Mutating an antibody Fv against an Actinobaculum DUF2795 protein

The target was a DUF2795 domain-containing protein from an unclassified Actinobaculum, possibly just one domain of it: MRYGDYATYWRNMELPRRQLVRDLMPYSPEDPNFLLDLIPNDSWAALQIMVADLLNADAYVPNDLLDKIEEHVAGDPEMEEDCRDLRKIHDEREREKLAS

The starting Fv: VH: QVQLQQSDAELVKPGASVKISCKASGYNFVDHLIHWAKQKPEQGLEWIGYIYIYSGTTKYNEKFKGKATLTADKSSSTAYMQLNSLTSEDSAVYFCKRGLYDHWGQGTTLTVSS VL: DIQMTQSPASLSVSVGETVTITCRASENIFGGLAWYQQKQGKSPQLLVYAADILEDGVPSRFSGSGSGTQYSLKINSLQSEDFGSYYCQHSGKYPLTFGGGTRLEIK

Modelled complex:
């Protein structure tokens, strides 16, 4: 009963962040499968690394996922800045679509 | 068998720099994080930061930015922590560890003495 | 930063007694808490993670509990090898922080 989905940590912290990392995988050029396997108990580090990978790739991330990133990283100035930078990439790509 | 072997104890003078090594064996080094921690007898344990070996991505405790620099050499399966501008407050045992909860190195004692 | 207040700072007890060590977080850490045991001159060893999940190989006399901001490590029927220092660590957000430690000594 104390393992997996039923533990307080897994339900409230690890699982939601793991799901966000999984939802971001399609937008990353790296091999994201190893990331979730590498750090099964440190989903915050997994999220930080995924965001770094997305930024390095200049990736286009949908606004609904950017909103989720913003919620998870609130209170971390470095990650908040990273999230803003991802949103700048998103907004620039949207403007390019409208201009064509 | 997972093992993290740290470099030997260091005795250094104030103002110097030191580079502590952490050699990994028994697993695929590039697939994991290496965390570093500082332990002083009266102040307990402090988290310094981590490095994700594959990409070189780092995260630091703000308290240690400018003091510590985390690097790795993939070819030798070795992680490093450089400590700069040493003072007596830097005298401590420093640990590397694989991941958030996983295997710890044996520790490296740093003594900064005038 | 999340502050971890660990108590007691030291405790003198006899073999066979039951011990409870507590950690209070300055904000909700949602069960993201580990307990470590450290013997003199050795590196810390994981006992419990995610507040209440016992690491493989750790005797069942150890147990973790808690939620929100209040967490405990309980040692039932203390053994001679259980003396040493104990630390909590949260993983709720960065920077990771540790409790101040509890020195468990033989009476």
């Amino acid at each position: 009963m104390r393992y997996g989905d039923y533990a307080t940590y897994w339900r409230n912290m690890e699982l939601p962040r793991r799901q966000l990392v999984r939802d971001l995988m399609p937008y990353s050029p790296e091999d994201p499968n190893f990331l979730l396997d590498l750090i099964p108990n440190d989903s915050w580090a997994a999220l930080q690394i995924m965001v770094a990978d997305l930024l390095n790739a200049d990736a286009y991330v949908p606004n609904d996922l950017l909103d989720k990133i913003e919620e998870h990283v609130a209170g971390d100035p470095e990650m908040e800045e990273d999230c803003r930078d991802l949103r700048k990439i998103h907004d620039e790509r949207e403007r390019e679509k409208l201009a064509s | 068998q997972v093992q993290l072997q740290q470099s030997d104890a260091e005795l250094v003078k104030p103002g110097a720099s030191v580079k502590i090594s952490c050699k990994a064996s028994g697993y695929n080094f590039v697939d994991h994080l290496i965390h570093w921690a500082k332990q002083k007898p009266e102040q307990g344990l402090e988290w310094i930061g981590y490095i994700y070996i594959y990409s070189g991505t780092t995260k630091y405790n703000e308290k240690f930015k400018g003091k510590a620099t985390l690097t790795a050499d993939k070819s030798s399966s070795t992680a490093y922590m450089q400590l700069n501008s040493l003072t007596s407050e830097d005298s401590a045992v420093y640990f590397c560890k694989r991941g958030l909860y996983d295997h710890w190195g044996q520790g490296t004692t740093l003594t900064v003495s005038s | 930063d999340i502050q971890m207040t660990q108590s007691p700072a030291s405790l003198s007890v006899s073999v066979g007694e039951t011990v409870t060590i507590t950690c209070r977080a300055s904000e909700n850490i949602f069960g993201g808490l580990a307990w470590y045991q450290q013997k003199q001159g050795k590196s810390p060893q994981l006992l419990v993670y995610a507040a209440d999940i016992l690491e493989d190989g750790v005797p069942s006399r150890f147990s973790g509990s808690g939620s929100g901001t209040q967490y405990s490590l309980k040692i039932n029927s203390l053994q001679s090898e259980d003396f040493g220092s104990y630390y909590c660590q949260h993983s709720g957000k960065y920077p990771l922080t540790f409790g101040g430690g509890t020195r468990l000594e033989i009476k």

The site was largely helical. VH faced the target's stretch from F34 to I49, which mixes hydrophobic and polar side chains, and reached its acidic D76 and E78. VL lay mainly against the aromatic-rich N-terminal region around Y9. Antibody residues are marked VH or VL and numbered sequentially along each chain, without an antibody numbering scheme. All other residues belong to the target.

The structures were modelled and every change in binding is a prediction, with nothing tested at the bench. Each step was compared with the parent, meaning the best design up to that point.

Step 1. VH Y50V sent computed binding sharply down. In the parent, this CDR-H2 tyrosine rested against target A45 and I49 and hydrogen-bonded to Q48. The valine variant could not be placed reliably on the target, so its contacts were unknown. Valine is much shorter and has no hydroxyl, so it probably could replace neither the ring's packing nor the hydrogen bond. The tyrosine stayed.

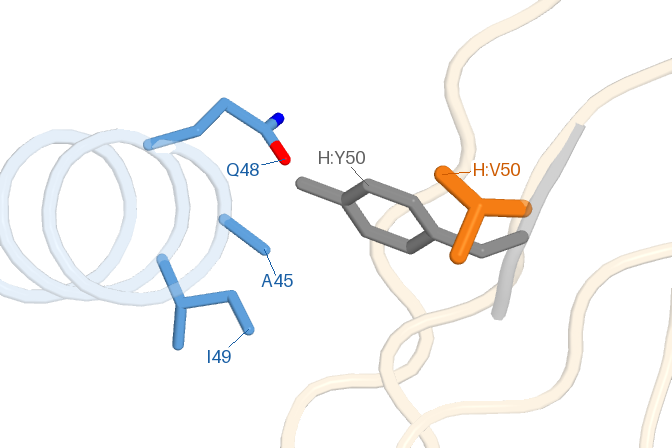
VH Y50V, laid onto the parent's pose near target A45, Q48 and I49, with the old side chain gray, the new one orange and target residues blue. These views use one predicted model apiece and draw its polar contacts as dashes; the discussion ignores those that don't recur across predictions.

Step 2. VL F30Y was expected to enhance affinity. This CDR-L1 position touched target M13 both before and after, so the contacts did not explain the gain. Tyrosine keeps the ring and adds a hydroxyl, which may suit a partly exposed spot, although no new hydrogen bond appeared. This variant became the parent.

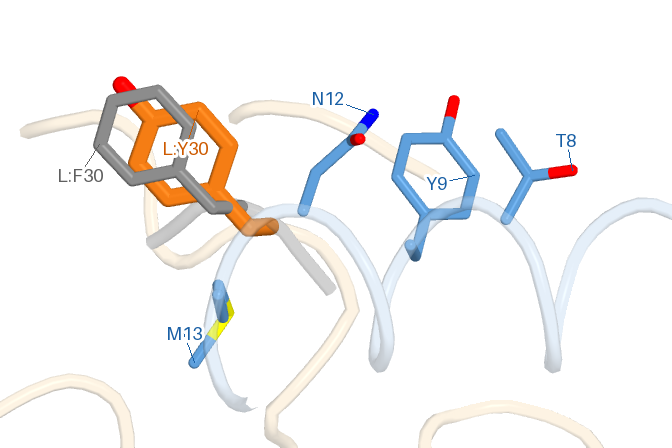
VL F30Y beside target T8, Y9, N12 and M13.

Step 3. VH L100D was inferior by the score. The CDR-H3 leucine had leaned against target D42, whereas the aspartate found no lasting partner. The mutation removed nonpolar surface and put a negative charge near an acidic residue, and either could account for the drop. Leucine was retained.

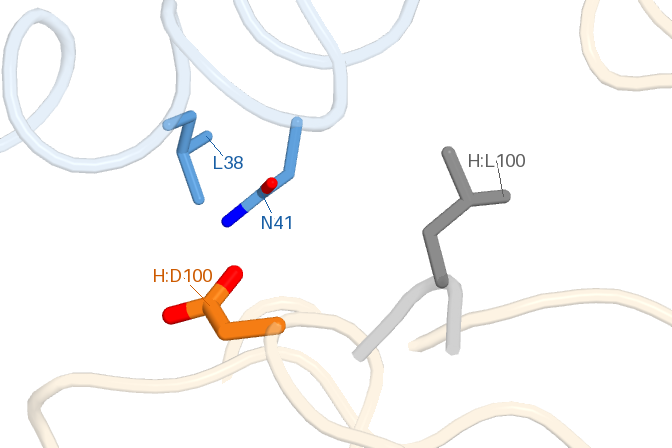
VH L100D near target L38 and N41, with the old binder laid onto the new pose.

Step 4. With VH D31Y, computed binding fell steeply. The CDR-H1 aspartate had contacted target F34 and L38, while the tyrosine met only F34. Nearby, VH L33 picked up L38 and VH Y52 formed a hydrogen bond to the backbone of F34. An aromatic ring beside a phenylalanine looks reasonable, and these contacts gave no clear reason for so large a loss. The parent was unchanged.

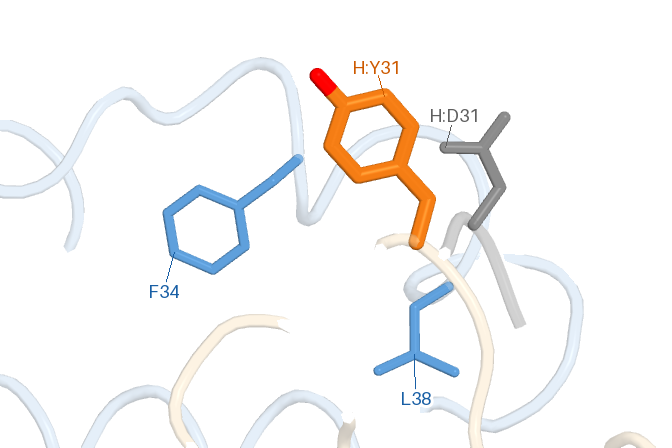
VH D31Y next to target F34 and L38.

Step 5. VH I53P left computed binding about where it was. Neither isoleucine nor proline at this CDR-H2 position had a persistent contact with the target. Proline restricts the backbone, but the loop apparently accommodated it. The mutation was not adopted at this step.

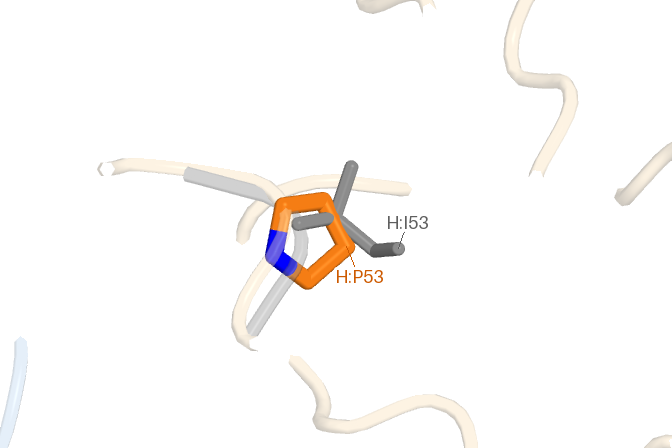
VH I53P, with no target residue close enough to be drawn.

Step 6. VH Y101R was expected to hurt badly. This CDR-H3 tyrosine had touched target N41 in the starting model but had no consistent contact in the parent. With arginine, no trustworthy binding arrangement emerged. Lost contacts could not explain that, though the ring may have supported the short loop or the pairing of VH with VL in a way that a flexible, charged side chain could not. The variant was discarded.

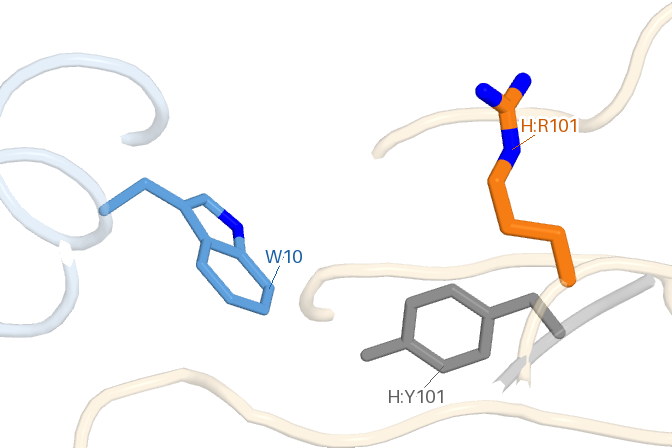
VH Y101R near target W10, with the variant laid onto the parent's pose.

Step 7. VL S91R was far inferior by the score. The CDR-L3 serine had just grazed target W10. Arginine made no lasting contact of its own, although VH L33 gained one with L38. A plausible reading is that the position had little room for a long side chain and no partner for its charge. Serine remained.

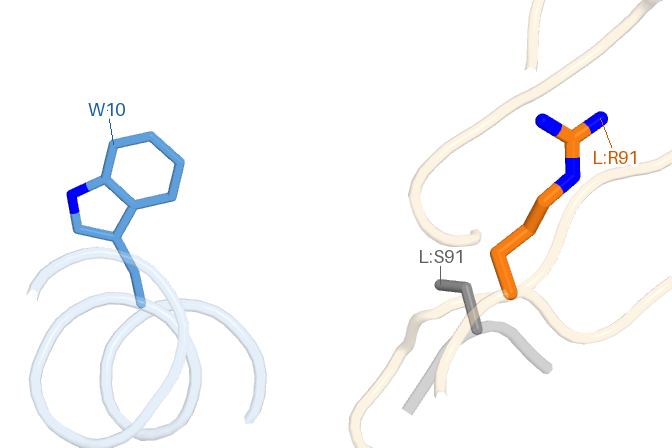
VL S91R beside target W10.

Step 8. VH D31Y, VH I53P, VL I53T and VL G92L went in together, and computed binding went up. VL L92 in CDR-L3 lay against target Y9, where glycine had only brushed M13 and R17. VL T53 in CDR-L2 gave up the isoleucine's contact with Y6, and VH P53 stayed clear of the target. The Fv also settled into a different position. As in step 4, VH Y31 met only F34, VH L33 gained L38 and VH Y52 bonded to the F34 backbone, but here VH Y52 reached L38 too.

Leucine against an aromatic ring is an appealing explanation, but neither VL mutation was tested alone, so the gain belonged to the set. VH D31Y had been strongly unfavorable by itself, which suggests that its effect depended on the other changes or was outweighed by them. All four were carried forward in the new parent.

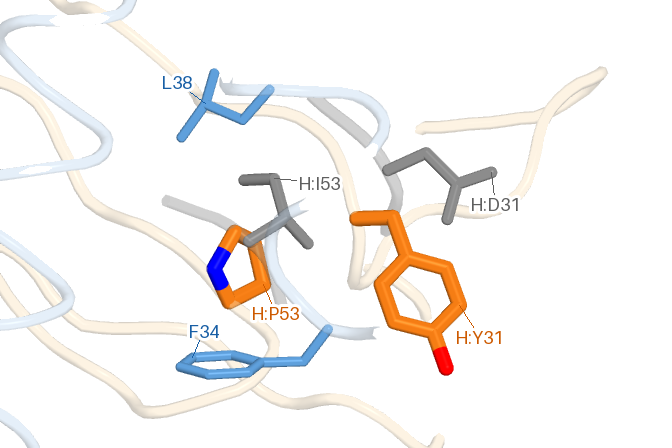
VH D31Y and VH I53P, with target F34 and L38.

Step 9. VH V30L was expected to make little difference to affinity. Both side chains at this CDR-H1 position stayed off the target, so a slightly larger aliphatic group presumably had nothing to gain there. The parent kept its valine.

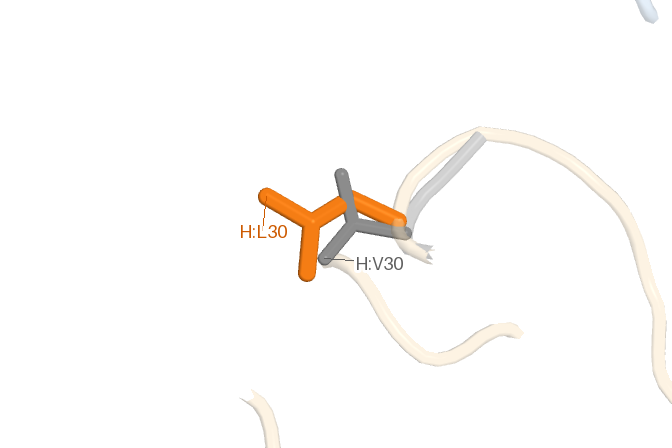
VH V30L, with no target residue near enough to appear.

Step 10. VL L92I was roughly level with the parent by the score. Isoleucine lay against target Y9 just as leucine had. The two have the same size and similar hydrophobicity, so the contact seemed indifferent to where the side chain branched. Leucine stayed.

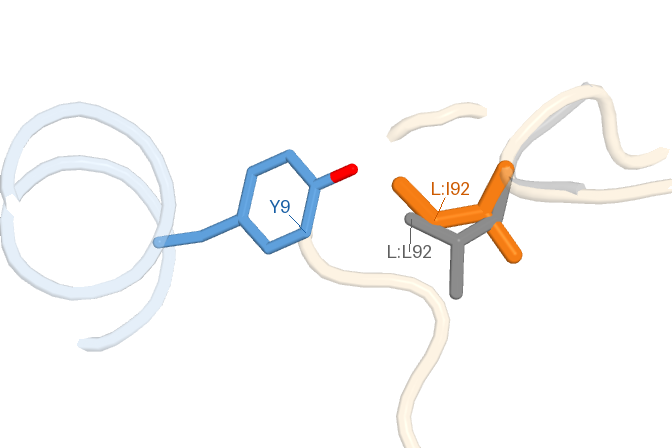
VL L92I against target Y9.

Step 11. The combination of VH S55H, VH T58N, VL D52E and VL K93M was expected to reduce affinity greatly. In CDR-H2, VH S55 had only skimmed target I49 and D53, while histidine contacted E30 and F34 and hydrogen-bonded to D53. However, VH N58 merely brushed Q48, losing the backbone hydrogen bond made with threonine, and VH Y52 lost L35. VL E52 touched M1 instead of R2, and VL M93 lost the lysine's faint contact with W44.

The histidine's new contacts may have come at the price of unseating the rest of CDR-H2, but no single mutation could be blamed. None was kept.

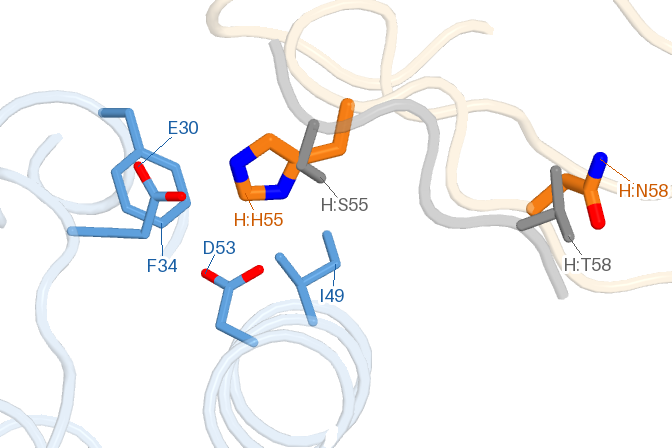
VH S55H and VH T58N among target E30, F34, I49 and D53.

Step 12. VL Y30M lowered computed binding. In this parent the tyrosine contacted target D5 and Y9, and methionine held on to Y9 only. A flexible, nonpolar chain was probably a poorer match for a spot bordered by an acid and an aromatic ring. Tyrosine was retained.

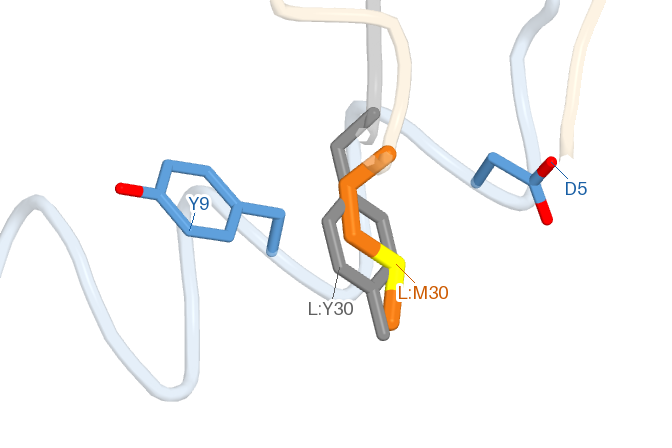
VL Y30M near target D5 and Y9.

Step 13. VL Y30H was expected neither to help nor to hurt appreciably. Histidine kept the contact with target Y9 and hydrogen-bonded to D5, which tyrosine had simply rested against. A smaller ring with a polar group thus seemed an adequate substitute, but it did not displace the parent.

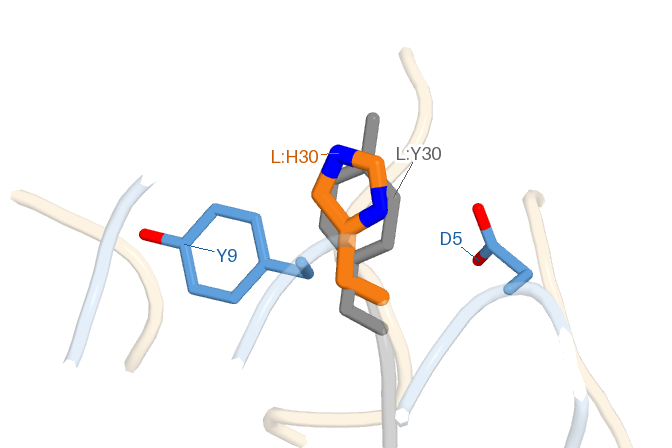
VL Y30H with target D5 and Y9.

Step 14. Computed binding went down when VH F29S, VH P53I, VH Y54H and VL Y30F were combined. VH positions 29 and 53 stayed away from the target, VH H54 touched F34 as tyrosine had, and VL F30 still met D5 and Y9. VH Y50 even added packing against Q48. The contacts therefore did not account for the decline. VH F29 commonly anchors CDR-H1 in the domain core, and the VL change undid step 2, but neither was isolated here. The set was dropped.

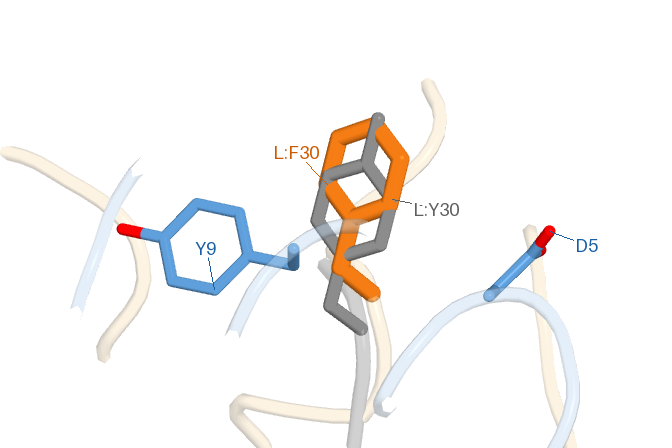
VL Y30F beside target D5 and Y9.

Step 15. VH K59V was expected to weaken binding severely. This CDR-H2 lysine had run along target W44 and Q48 and formed salt bridges with D76 and E78. Valine kept only the Q48 contact, and the neighboring VH T58 lost its backbone hydrogen bond to Q48. Lysine apparently did two jobs, packing with its long carbon chain and pairing its charged tip with the acids, and a short neutral residue could not cover both. The lysine stayed.

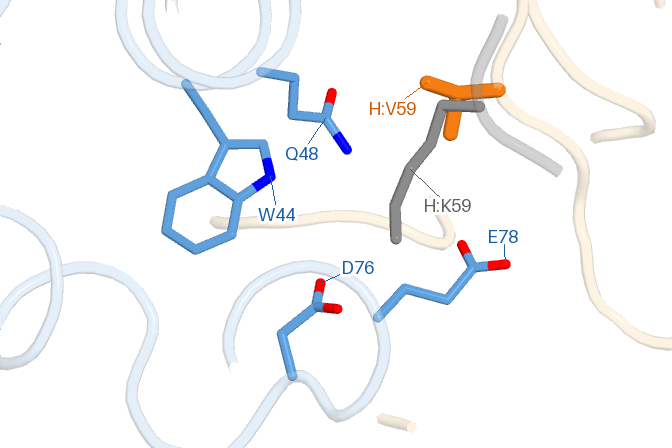
VH K59V with target W44, Q48, D76 and E78.

Step 16. VL Y30N scored as inferior to the parent. Like methionine, asparagine kept target Y9 and lost D5. Since histidine had been tolerated, polarity alone seemed insufficient, and the position appeared to favor a ring that could span both residues. The parent kept its tyrosine.

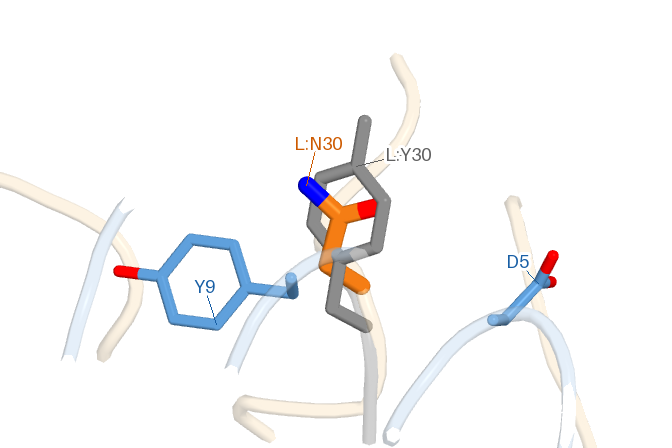
VL Y30N near target D5 and Y9.

Step 17. Together, VH Y54H, VL N28T, VL Y30F and VL L92W drove computed binding far down. VH H54 still touched target F34, VL F30 kept D5 and Y9, and VL W92 met Y9 as leucine had. The clear loss was in CDR-L1, where VL N28 had hydrogen-bonded to D5 and threonine made no lasting contact. That loss or the bulk of tryptophan may have mattered, as may the two mutations shared with step 14, but their effects could not be separated. The set was rejected.

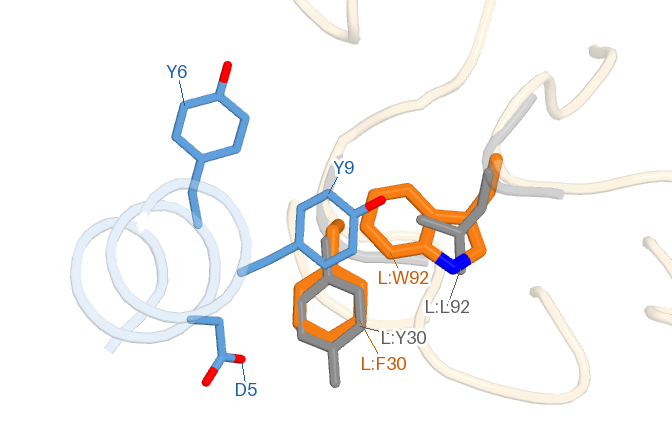
VL Y30F and VL L92W beside target D5, Y6 and Y9.

The best design overall was the one from step 8, carrying VH D31Y and I53P with VL F30Y, I53T and G92L. Its predicted binding was far better than that of the starting Fv, and its interface was modelled with confidence.

The final Fv: VH: QVQLQQSDAELVKPGASVKISCKASGYNFVYHLIHWAKQKPEQGLEWIGYIYPYSGTTKYNEKFKGKATLTADKSSSTAYMQLNSLTSEDSAVYFCKRGLYDHWGQGTTLTVSS VL: DIQMTQSPASLSVSVGETVTITCRASENIYGGLAWYQQKQGKSPQLLVYAADTLEDGVPSRFSGSGSGTQYSLKINSLQSEDFGSYYCQHSLKYPLTFGGGTRLEIK

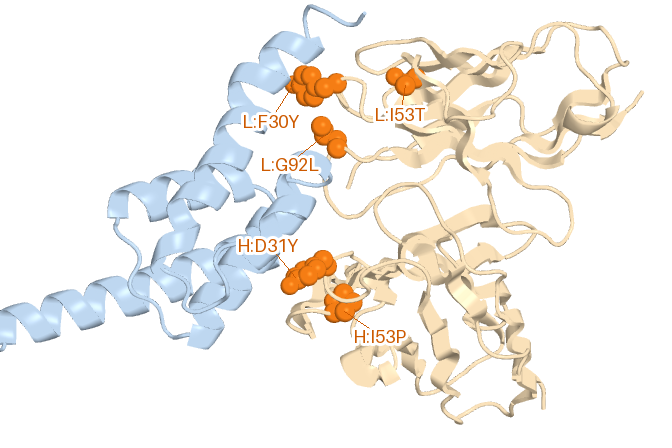
The whole final complex, with the target pale blue, the Fv pale orange and the side chains that differ from the start as orange spheres.

For this target, the predictions favored an interface built around CDR-H2. The clearest preferences were a tyrosine at VH 50, against A45 and hydrogen-bonded to Q48, and a long, positive side chain at VH 59, crossing W44 to reach D76 and E78. In the final model, VH T58 also bonded to Q48 and framework VH K65 paired with E78. VH Y31, L33, Y52 and Y54 covered the hydrophobic patch of F34, L35, L38 and I49, though VH Y31 succeeded only alongside other mutations. Near D42, leucine was preferred to an acid at VH 100, and VL Y94 supplied a hydrogen bond.

At the target's N-terminal helix, the predictions favored a ring with a polar group at VL 30, either tyrosine or histidine, facing D5 and Y9. Leucine and isoleucine served about equally at VL 92 against Y9, and the bond from VL N28 to D5 looked worth preserving. They disfavored valine at VH 50 or 59, methionine or asparagine at VL 30, and arginine at VH 101 or VL 91, even though those last two positions had little direct contact with the target.